The target is an acyltransferase domain-containing protein from Streptomyces, possibly just one domain of it: MALAGRGGMVSVGLDAEGAAGLAGRWPGRVSVAAVNGPVSTVVSGDADALDELMAFAQESGVRVRRIEVDYA

The starting design is an 80-residue minibinder: SSPSEIQLAALEGTLQSFQNLVKYFKSSKKPVSPPDKKLLRILIRSLKKAVKRNPNPAHAEIRKRAEKVADDFEAWLKKQ

Computed backbone of the complex, before any changes:
């Protein structure tokens, strides 16, 4: 079953302000969803924008991790 | 880990991410885009805040280094 038209969530190794700045590279497509700590913030958005965000973070050395849905 | 160890690890992690970004943008052949300039100014401010939140005298060396790195990159960014 494909995940139709939906985005996901990505944890980034930035504080909330930094993560919001990063999300600003995809205006209207990525936003801060949760703040887990001083260098741990979750962003959400459409799949393509999050793929681009992940690629940028990996290329530039910002810690990044896709958040998977747990079906167990 | 104690709260002070967590705060030190946070400063170290913030500095490492920042230094990686500095290397990335300085080595890039592309101009820094307006959204990236905004991001980088925010990250400079964030690193300086992290320094101020971690005043432990035993960590003065990393605070001084973080401040220097932030100031140098801010100056570089203004020329872009």
């Amino acid at each position: 079953m494909a995940l139709a038209g939906r985005g996901g969530m990505v944890s980034v190794g930035l504080d909330a302000e930094g993560a919001a700045g990063l999300a600003g590279r995809w205006p209207g497509r990525v936003s801060v969803a949760a703040v887990n700590g001083p260098v741990s913030t979750v962003v959400s958005g459409d799949a393509d924008a999050l793929d681009e965000l992940m690629a940028f973070a990996q290329e530039s050395g910002v810690r990044v991790r896709r958040i998977e849905v747990d079906y167990a | 880990s104690s709260p002070s160890e967590i705060q030190l690890a946070a400063l170290e992690g913030t500095l490492q991410s920042f230094q990686n970004l500095v290397k990335y943008f300085k080595s890039s052949k592309k101009p820094v885009s307006p959204p990236d300039k905004k991001l980088l100014r925010i990250l400079i401010r964030s690193l300086k805040k992290a320094v101020k939140r971690n005043p432990n005298p035993a960590h003065a060396e990393i605070r001084k280094r973080a401040e220097k790195v932030a100031d140098d990159f801010e100056a570089w960014l203004k020329k872009q």

The site spans two helical stretches of the target, E17 to R25 and F56 to S60, and nearby loop residues including L14, D15, P38, V39, G61 and V62. The binder's helix 1 lies against target P38 and the region from F56 to V62. Its helix 2 runs along target D15 to R25 and also reaches F56.

Nothing here is measured in a lab: the structures are modelled, and each effect is judged from a computed assessment of the interface. All mutations are in the binder, and each step is compared with the current lead, initially the starting design.

## Step 1: D36 and L39

Say we engineer D36->E and L39->F into the binder. Is the prediction a gain, a loss or no real change in binding?

Result: A large predicted loss, with no reliable pose. In helix 2, D36 forms a salt bridge with target R25, and L39 packs against target G21, L22 and F56. Glutamate keeps the charge but is longer, while phenylalanine may crowd the leucine's space. Both are dropped.

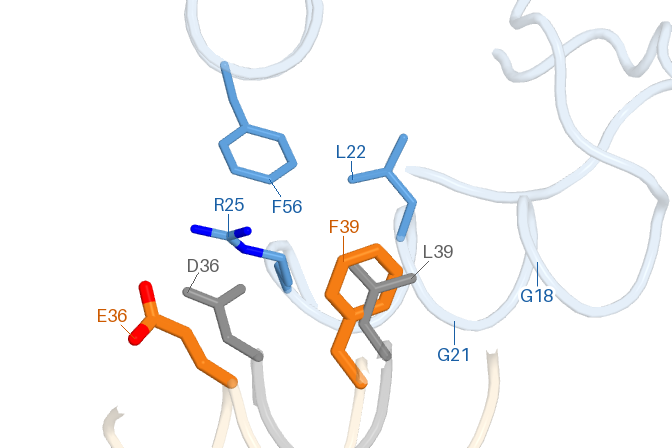
L39->F and D36->E near target G21, L22, R25 and F56, with old side chains gray, new ones orange and target residues blue. Dashes in these pictures mark polar contacts in a single prediction; some don't hold up in repeat predictions, and the text doesn't count them.

## Step 2: A10 and L39

Do A10->M and L39->V improve predicted recognition of the target?

Result: No, predicted recognition worsens greatly, and the lead stands. The model cannot place this variant with confidence. Methionine may be too long where A10, in helix 1, meets target P38, or valine too short to fill L39's place.

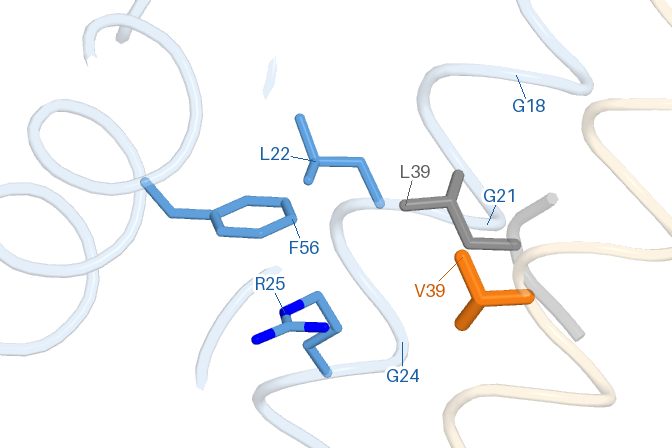
L39->V beside target G21, L22 and F56.

## Step 3: F25 and L43

Would F25->V and L43->D strengthen the binder's modelled grip?

Result: No, the modelled grip is much weaker, and neither is kept. F25 in helix 1 rests on target F56, and L43 in helix 2 on target G18. No dependable pose remains, perhaps because valine gives up aromatic packing or because aspartate is costly to bury.

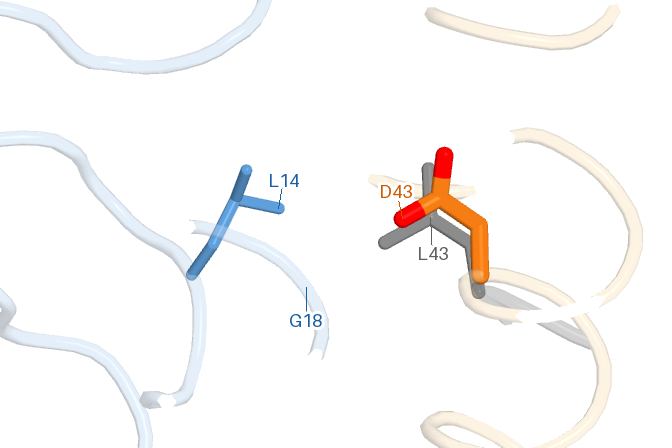
L43->D near target L14 and G18, overlaid on the earlier design's pose.

## Step 4: S17, N20 and Y24

Would a variant with S17->Y, N20->Y and Y24->D be expected to bind less well than the current lead?

Result: Yes, far less well in the prediction, which leaves its placement uncertain. Along helix 1, S17 grazes target G13, N20 hydrogen-bonds to the backbone of target G61, and Y24 covers target F56, E59 and S60. The tyrosines may crowd the target's loops, and aspartate may repel its E59. All three are discarded.

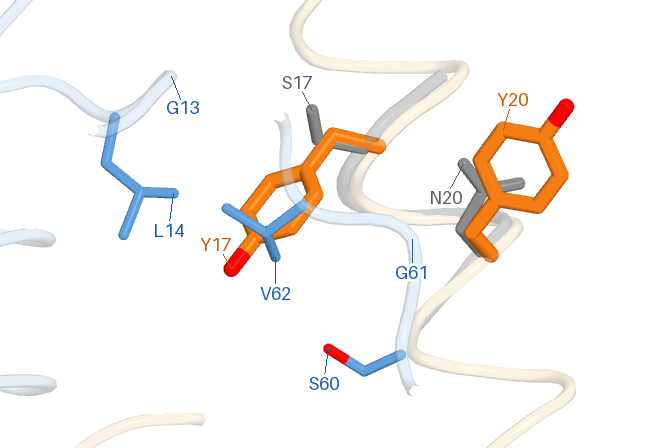
S17->Y and N20->Y near target G13, G61 and V62, overlaid on the earlier design's pose.

## Step 5: G13 and K49

Suppose we introduce G13->Q and K49->R. Does predicted binding rise, fall or hold?

Result: It rises, and this becomes the current lead. Binder G13 has no steady contact, whereas glutamine there packs on target V39. In helix 2, K49 pairs only with target E17, but arginine bridges both D15 and E17, plausibly thanks to its broad charged tip. Binder L43 also gains packing on target L14. Either mutation could account for the gain.

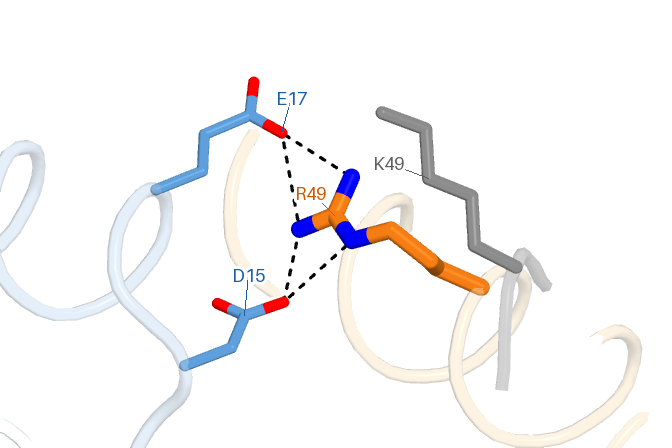
K49->R beside target D15 and E17.

## Step 6: E12 and S17

Do E12->Q and S17->V confer better recognition in the model?

Result: Yes, modelled recognition improves, and both carry forward. Position 12 in helix 1 makes no lasting contact either way. V17, like serine, only brushes the target, though its neighbors now include the nonpolar L14 and V62, which may suit it. Binder I42 and L43 lose packing on target G21 and L14 respectively, so the contacts do not clearly explain the gain.

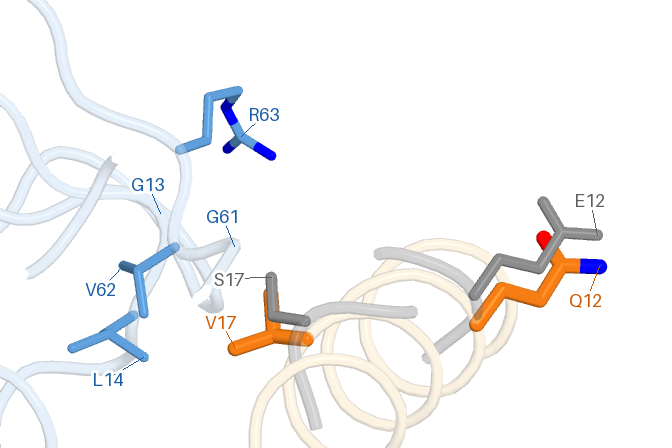
S17->V and E12->Q, shown with target G13, L14, G61 and V62.

## Step 7: L21 and L39

Would L21->M and L39->N tighten the predicted hold on the target?

Result: No, the predicted hold weakens sharply, so the lead stays. L21 in helix 1 packs on target V62, and the variant has no trustworthy pose. Methionine remains nonpolar, but asparagine puts a polar group against target L22 and F56. With larger, smaller and polar replacements all faring badly, position 39 may need leucine's shape, though it never changes alone.

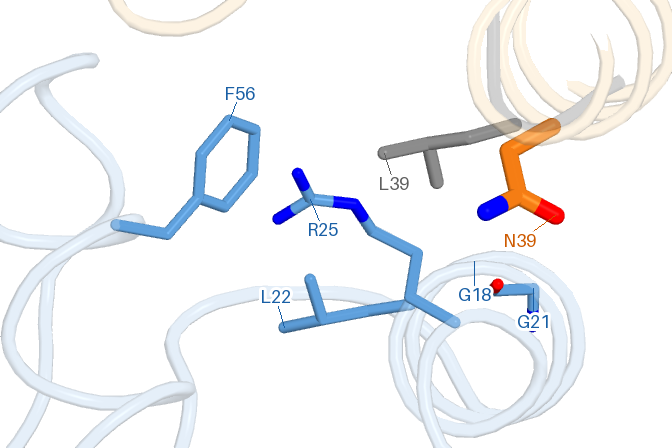
L39->N near target G21, L22 and F56, overlaid on the earlier design's pose.

## Step 8: A10 and Y24

Would the A10->F, Y24->L variant be predicted to bind less well than the current lead?

Result: Yes, much less well by prediction, and it is set aside. No convincing arrangement emerges. Phenylalanine may not fit against target P38, while leucine lacks the broad ring that Y24 lays across target F56, E59 and S60.

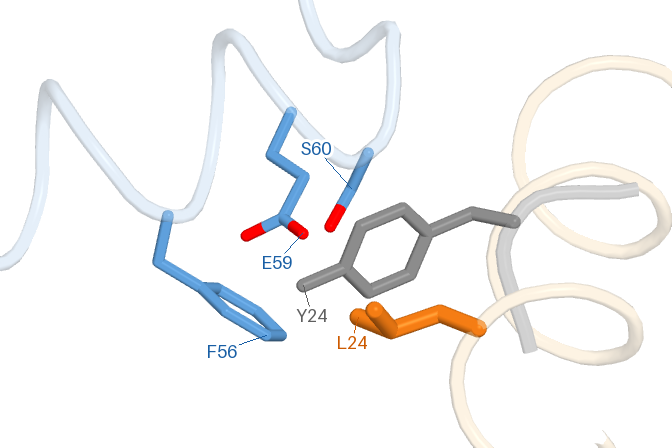
Y24->L beside target F56, E59 and S60.

## Step 9: Y24 and R45

Say we make Y24->R and R45->N. Gain, loss or no real change in computed binding?

Result: A large computed loss, and neither is retained. Arginine at 24 could in principle pair with target E59, but it sacrifices the aromatic ring. Asparagine cannot reproduce the salt bridge from R45, in helix 2, to target E17. With the pose unresolved, either could be responsible.

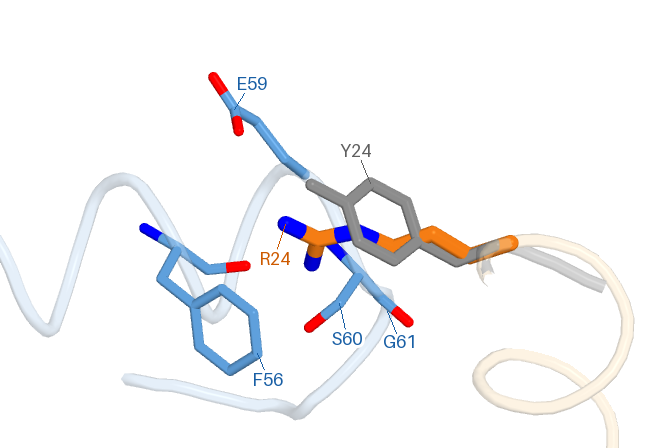
Y24->R near target F56, E59 and S60, overlaid on the earlier design's pose.

## Step 10: A10 and V17

Do A10->M and V17->W improve predicted recognition?

Result: No, predicted recognition is far poorer, and the lead is unchanged. The model finds no assured docking. Both mutations add bulk to helix 1, where A10 already meets target P38 and V17 skims target G13, L14, G61 and V62, so crowding is a plausible cause.

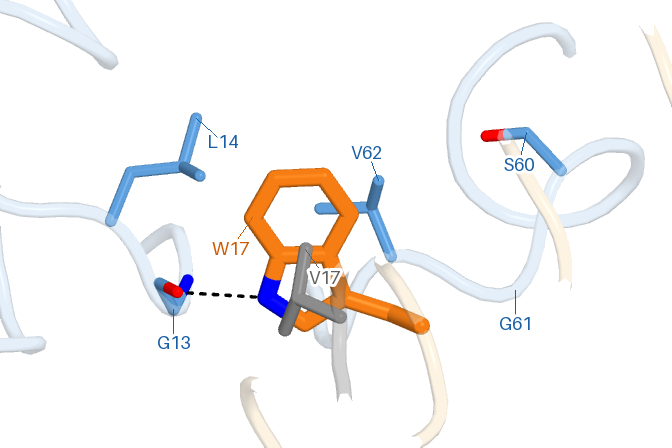
V17->W near target G13, L14, G61 and V62.

## Step 11: I6, F18 and K64

Would I6->Q, F18->V and K64->R strengthen the modelled grip?

Result: Yes, modelled binding strengthens, and all three join the lead. In helix 1, position 6 loses its faint touch on target P38. Position 18 in that helix and position 64 in helix 3 have no steady contact before or after. However, binder V17 now packs on target L14, so the benefit may come indirectly from how helix 1 sits.

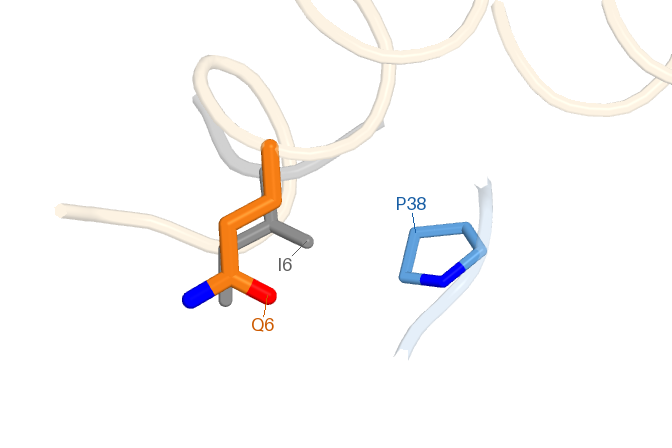
I6->Q near target P38.

## Step 12: L43 and R63

Would a binder with L43->V and R63->K be expected to bind less well than the current lead?

Result: No, it is predicted to bind better and becomes the lead. V43 lightly touches target L14 and G18, as leucine does, and binder position 63 in helix 3 makes no steady contact with either side chain. The contacts leave this gain unexplained, but position 43 evidently accommodates a smaller nonpolar residue.

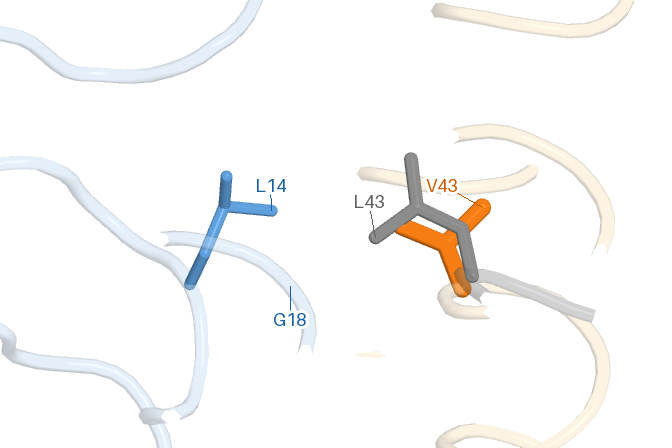
L43->V beside target L14 and G18.

## Step 13: V17 and D36

Suppose we add V17->M and D36->M. Does predicted binding gain, lose or stay level?

Result: Predicted binding falls steeply, and both are dropped. M17 packs on target L14 and V62 as valine does, but the pose shifts. M36 gives up the salt bridge to target R25 and lies against target F56, E59 and S60. Binder N20 loses target G61, and Y24 loses target F56. New packing by binder P35, L39 and I42 does not compensate, suggesting that the salt bridge helps position the binder.

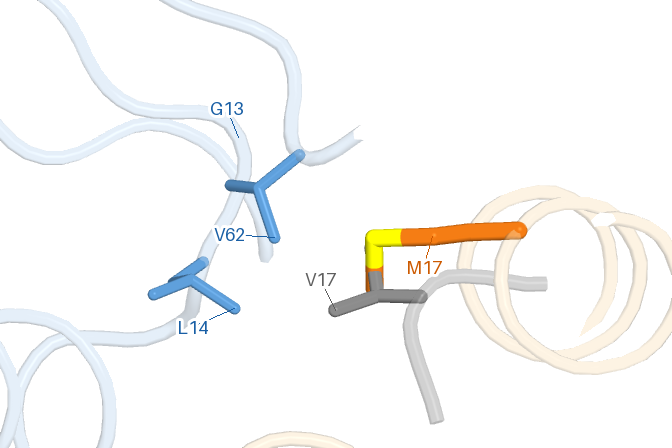
V17->M beside target G13, L14 and V62.

## Step 14: Q13 and V18

Do Q13->E and V18->F confer better computed recognition?

Result: No, computed recognition worsens, so Q13 and V18 stay. E13 keeps the packing on target V39 and adds a salt bridge to target R63, while position 18 still makes no steady contact. Elsewhere, binder L21 gains packing on target V62, and D36 loses packing on target R25. The cause is unclear, but an extra salt bridge does not guarantee improvement.

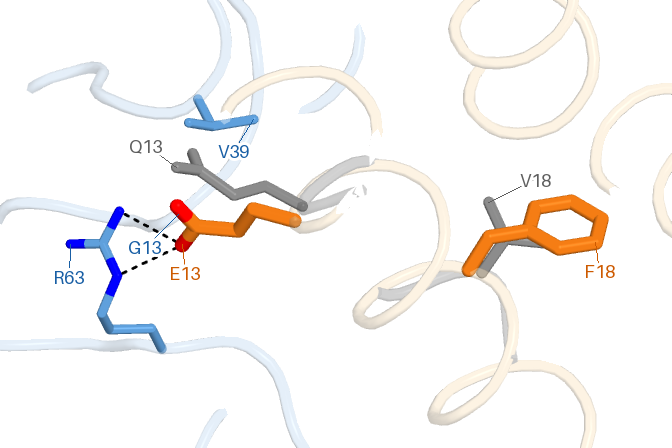
Q13->E and V18->F, shown with target G13, V39 and R63.

## Step 15: N20 and R49

Would N20->Y and R49->Y strengthen the predicted grip?

Result: No, the predicted grip is far weaker, with no credible pose, and the lead holds. Tyrosine is probably too long to copy N20's hydrogen bond to the backbone of target G61. At 49, it lacks the charge that engages target D15 and E17.

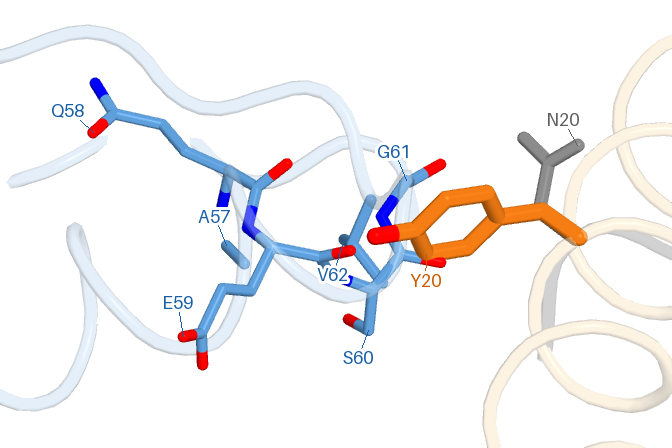
N20->Y near target S60, G61 and V62, overlaid on the earlier design's pose.

## Step 16: N20, L21 and Y24

Would the N20->W, L21->D, Y24->S variant be expected to bind less well than the current lead?

Result: Yes, it is expected to bind far less well and is discarded. Its placement is unreliable. Tryptophan may crowd target G61, and aspartate brings charge to where L21 grazes target S60 and V62. Serine is likely too small to replace Y24's packing or the hydrogen bond it makes to target E59 in the current lead.

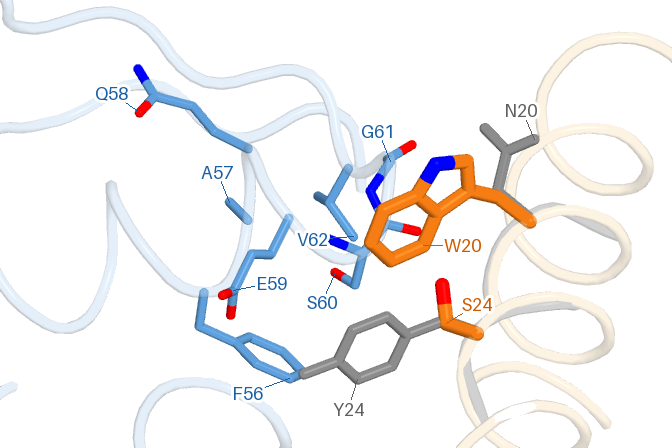
N20->W and Y24->S near target F56, E59, S60 and G61, overlaid on the earlier design's pose.

## Step 17: K38 and V69

Say we engineer in K38->R and V69->L. Gain, loss or no real change in predicted binding?

Result: No real change is predicted, and the lead is kept. Neither position 38 in helix 2 nor position 69 in helix 3 holds a contact with the target, before or after. Both swaps also preserve the side chain's character, which fits the neutral outcome.

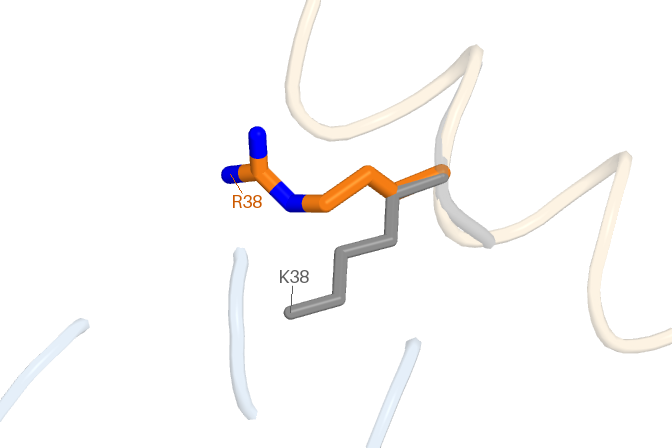
K38->R, with no target residue close enough to be drawn.

## Step 18: Y24, R45 and R49

Do Y24->K, R45->E and R49->E improve modelled recognition?

Result: No, modelled recognition worsens greatly, and none is adopted. The model settles on no firm pose. Lysine removes the ring resting on target F56, and the glutamates replace salt bridges to target D15 and E17 with like charges that probably repel.

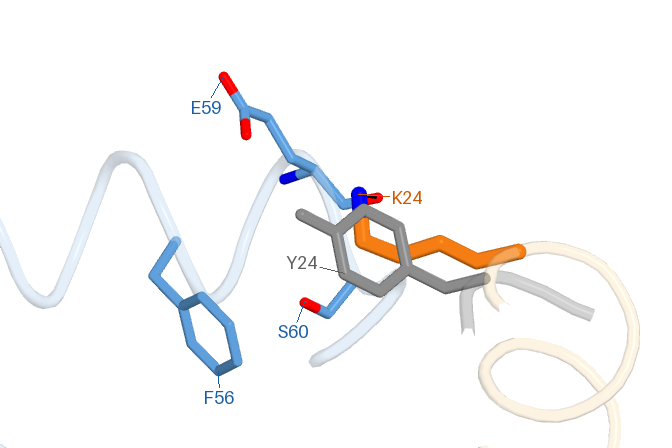
Y24->K beside target F56, E59 and S60.

## What this target wants

The best design is the lead from step 12, which is predicted to bind far better than the start, with a confidently modelled interface. It carries I6->Q, E12->Q, G13->Q, S17->V, F18->V, L43->V, K49->R, R63->K and K64->R.

Its sequence is: SSPSEQQLAALQQTLQVVQNLVKYFKSSKKPVSPPDKKLLRIVIRSLKRAVKRNPNPAHAEIKRRAEKVADDFEAWLKKQ

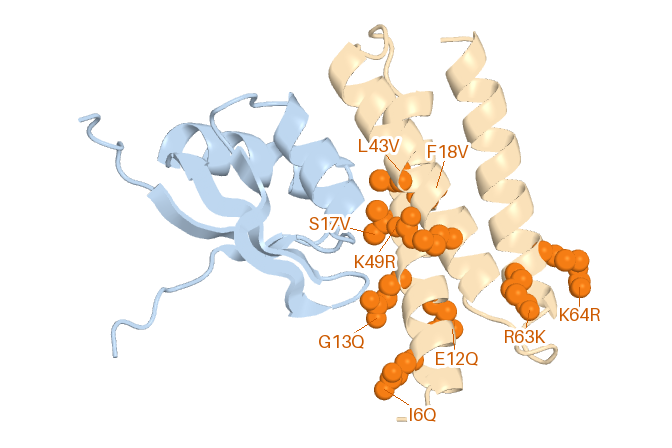
The whole final complex, with the target pale blue, the binder pale orange and side chains that differ from the start as orange spheres.

Because mutations always come in groups, each single-position preference is an inference. The predictions favor a hydrophobic center, with binder Y24, F25 and L39 around target F56. Tyrosine also supplies a hydrogen bond to target E59, and leucine fits against target G21 and L22.

Along helix 1, they favor a small A10 against target P38, glutamine at 13 on target V39, a compact nonpolar V17 against target L14 and V62, and N20 bonding to the backbone of target G61. Along helix 2, they favor complementary charges: D36 for target R25, R45 for target E17, and R49 for both D15 and E17. Binder S46 adds a hydrogen bond to target D15, while P35 and I42 pack on target R25 and E17 respectively.

The predictions argue against bulky residues at binder positions 10, 17 and 20, replacing Y24, F25 or L39, acidic side chains at 21 or 43, and removing or reversing the paired charges on helix 2.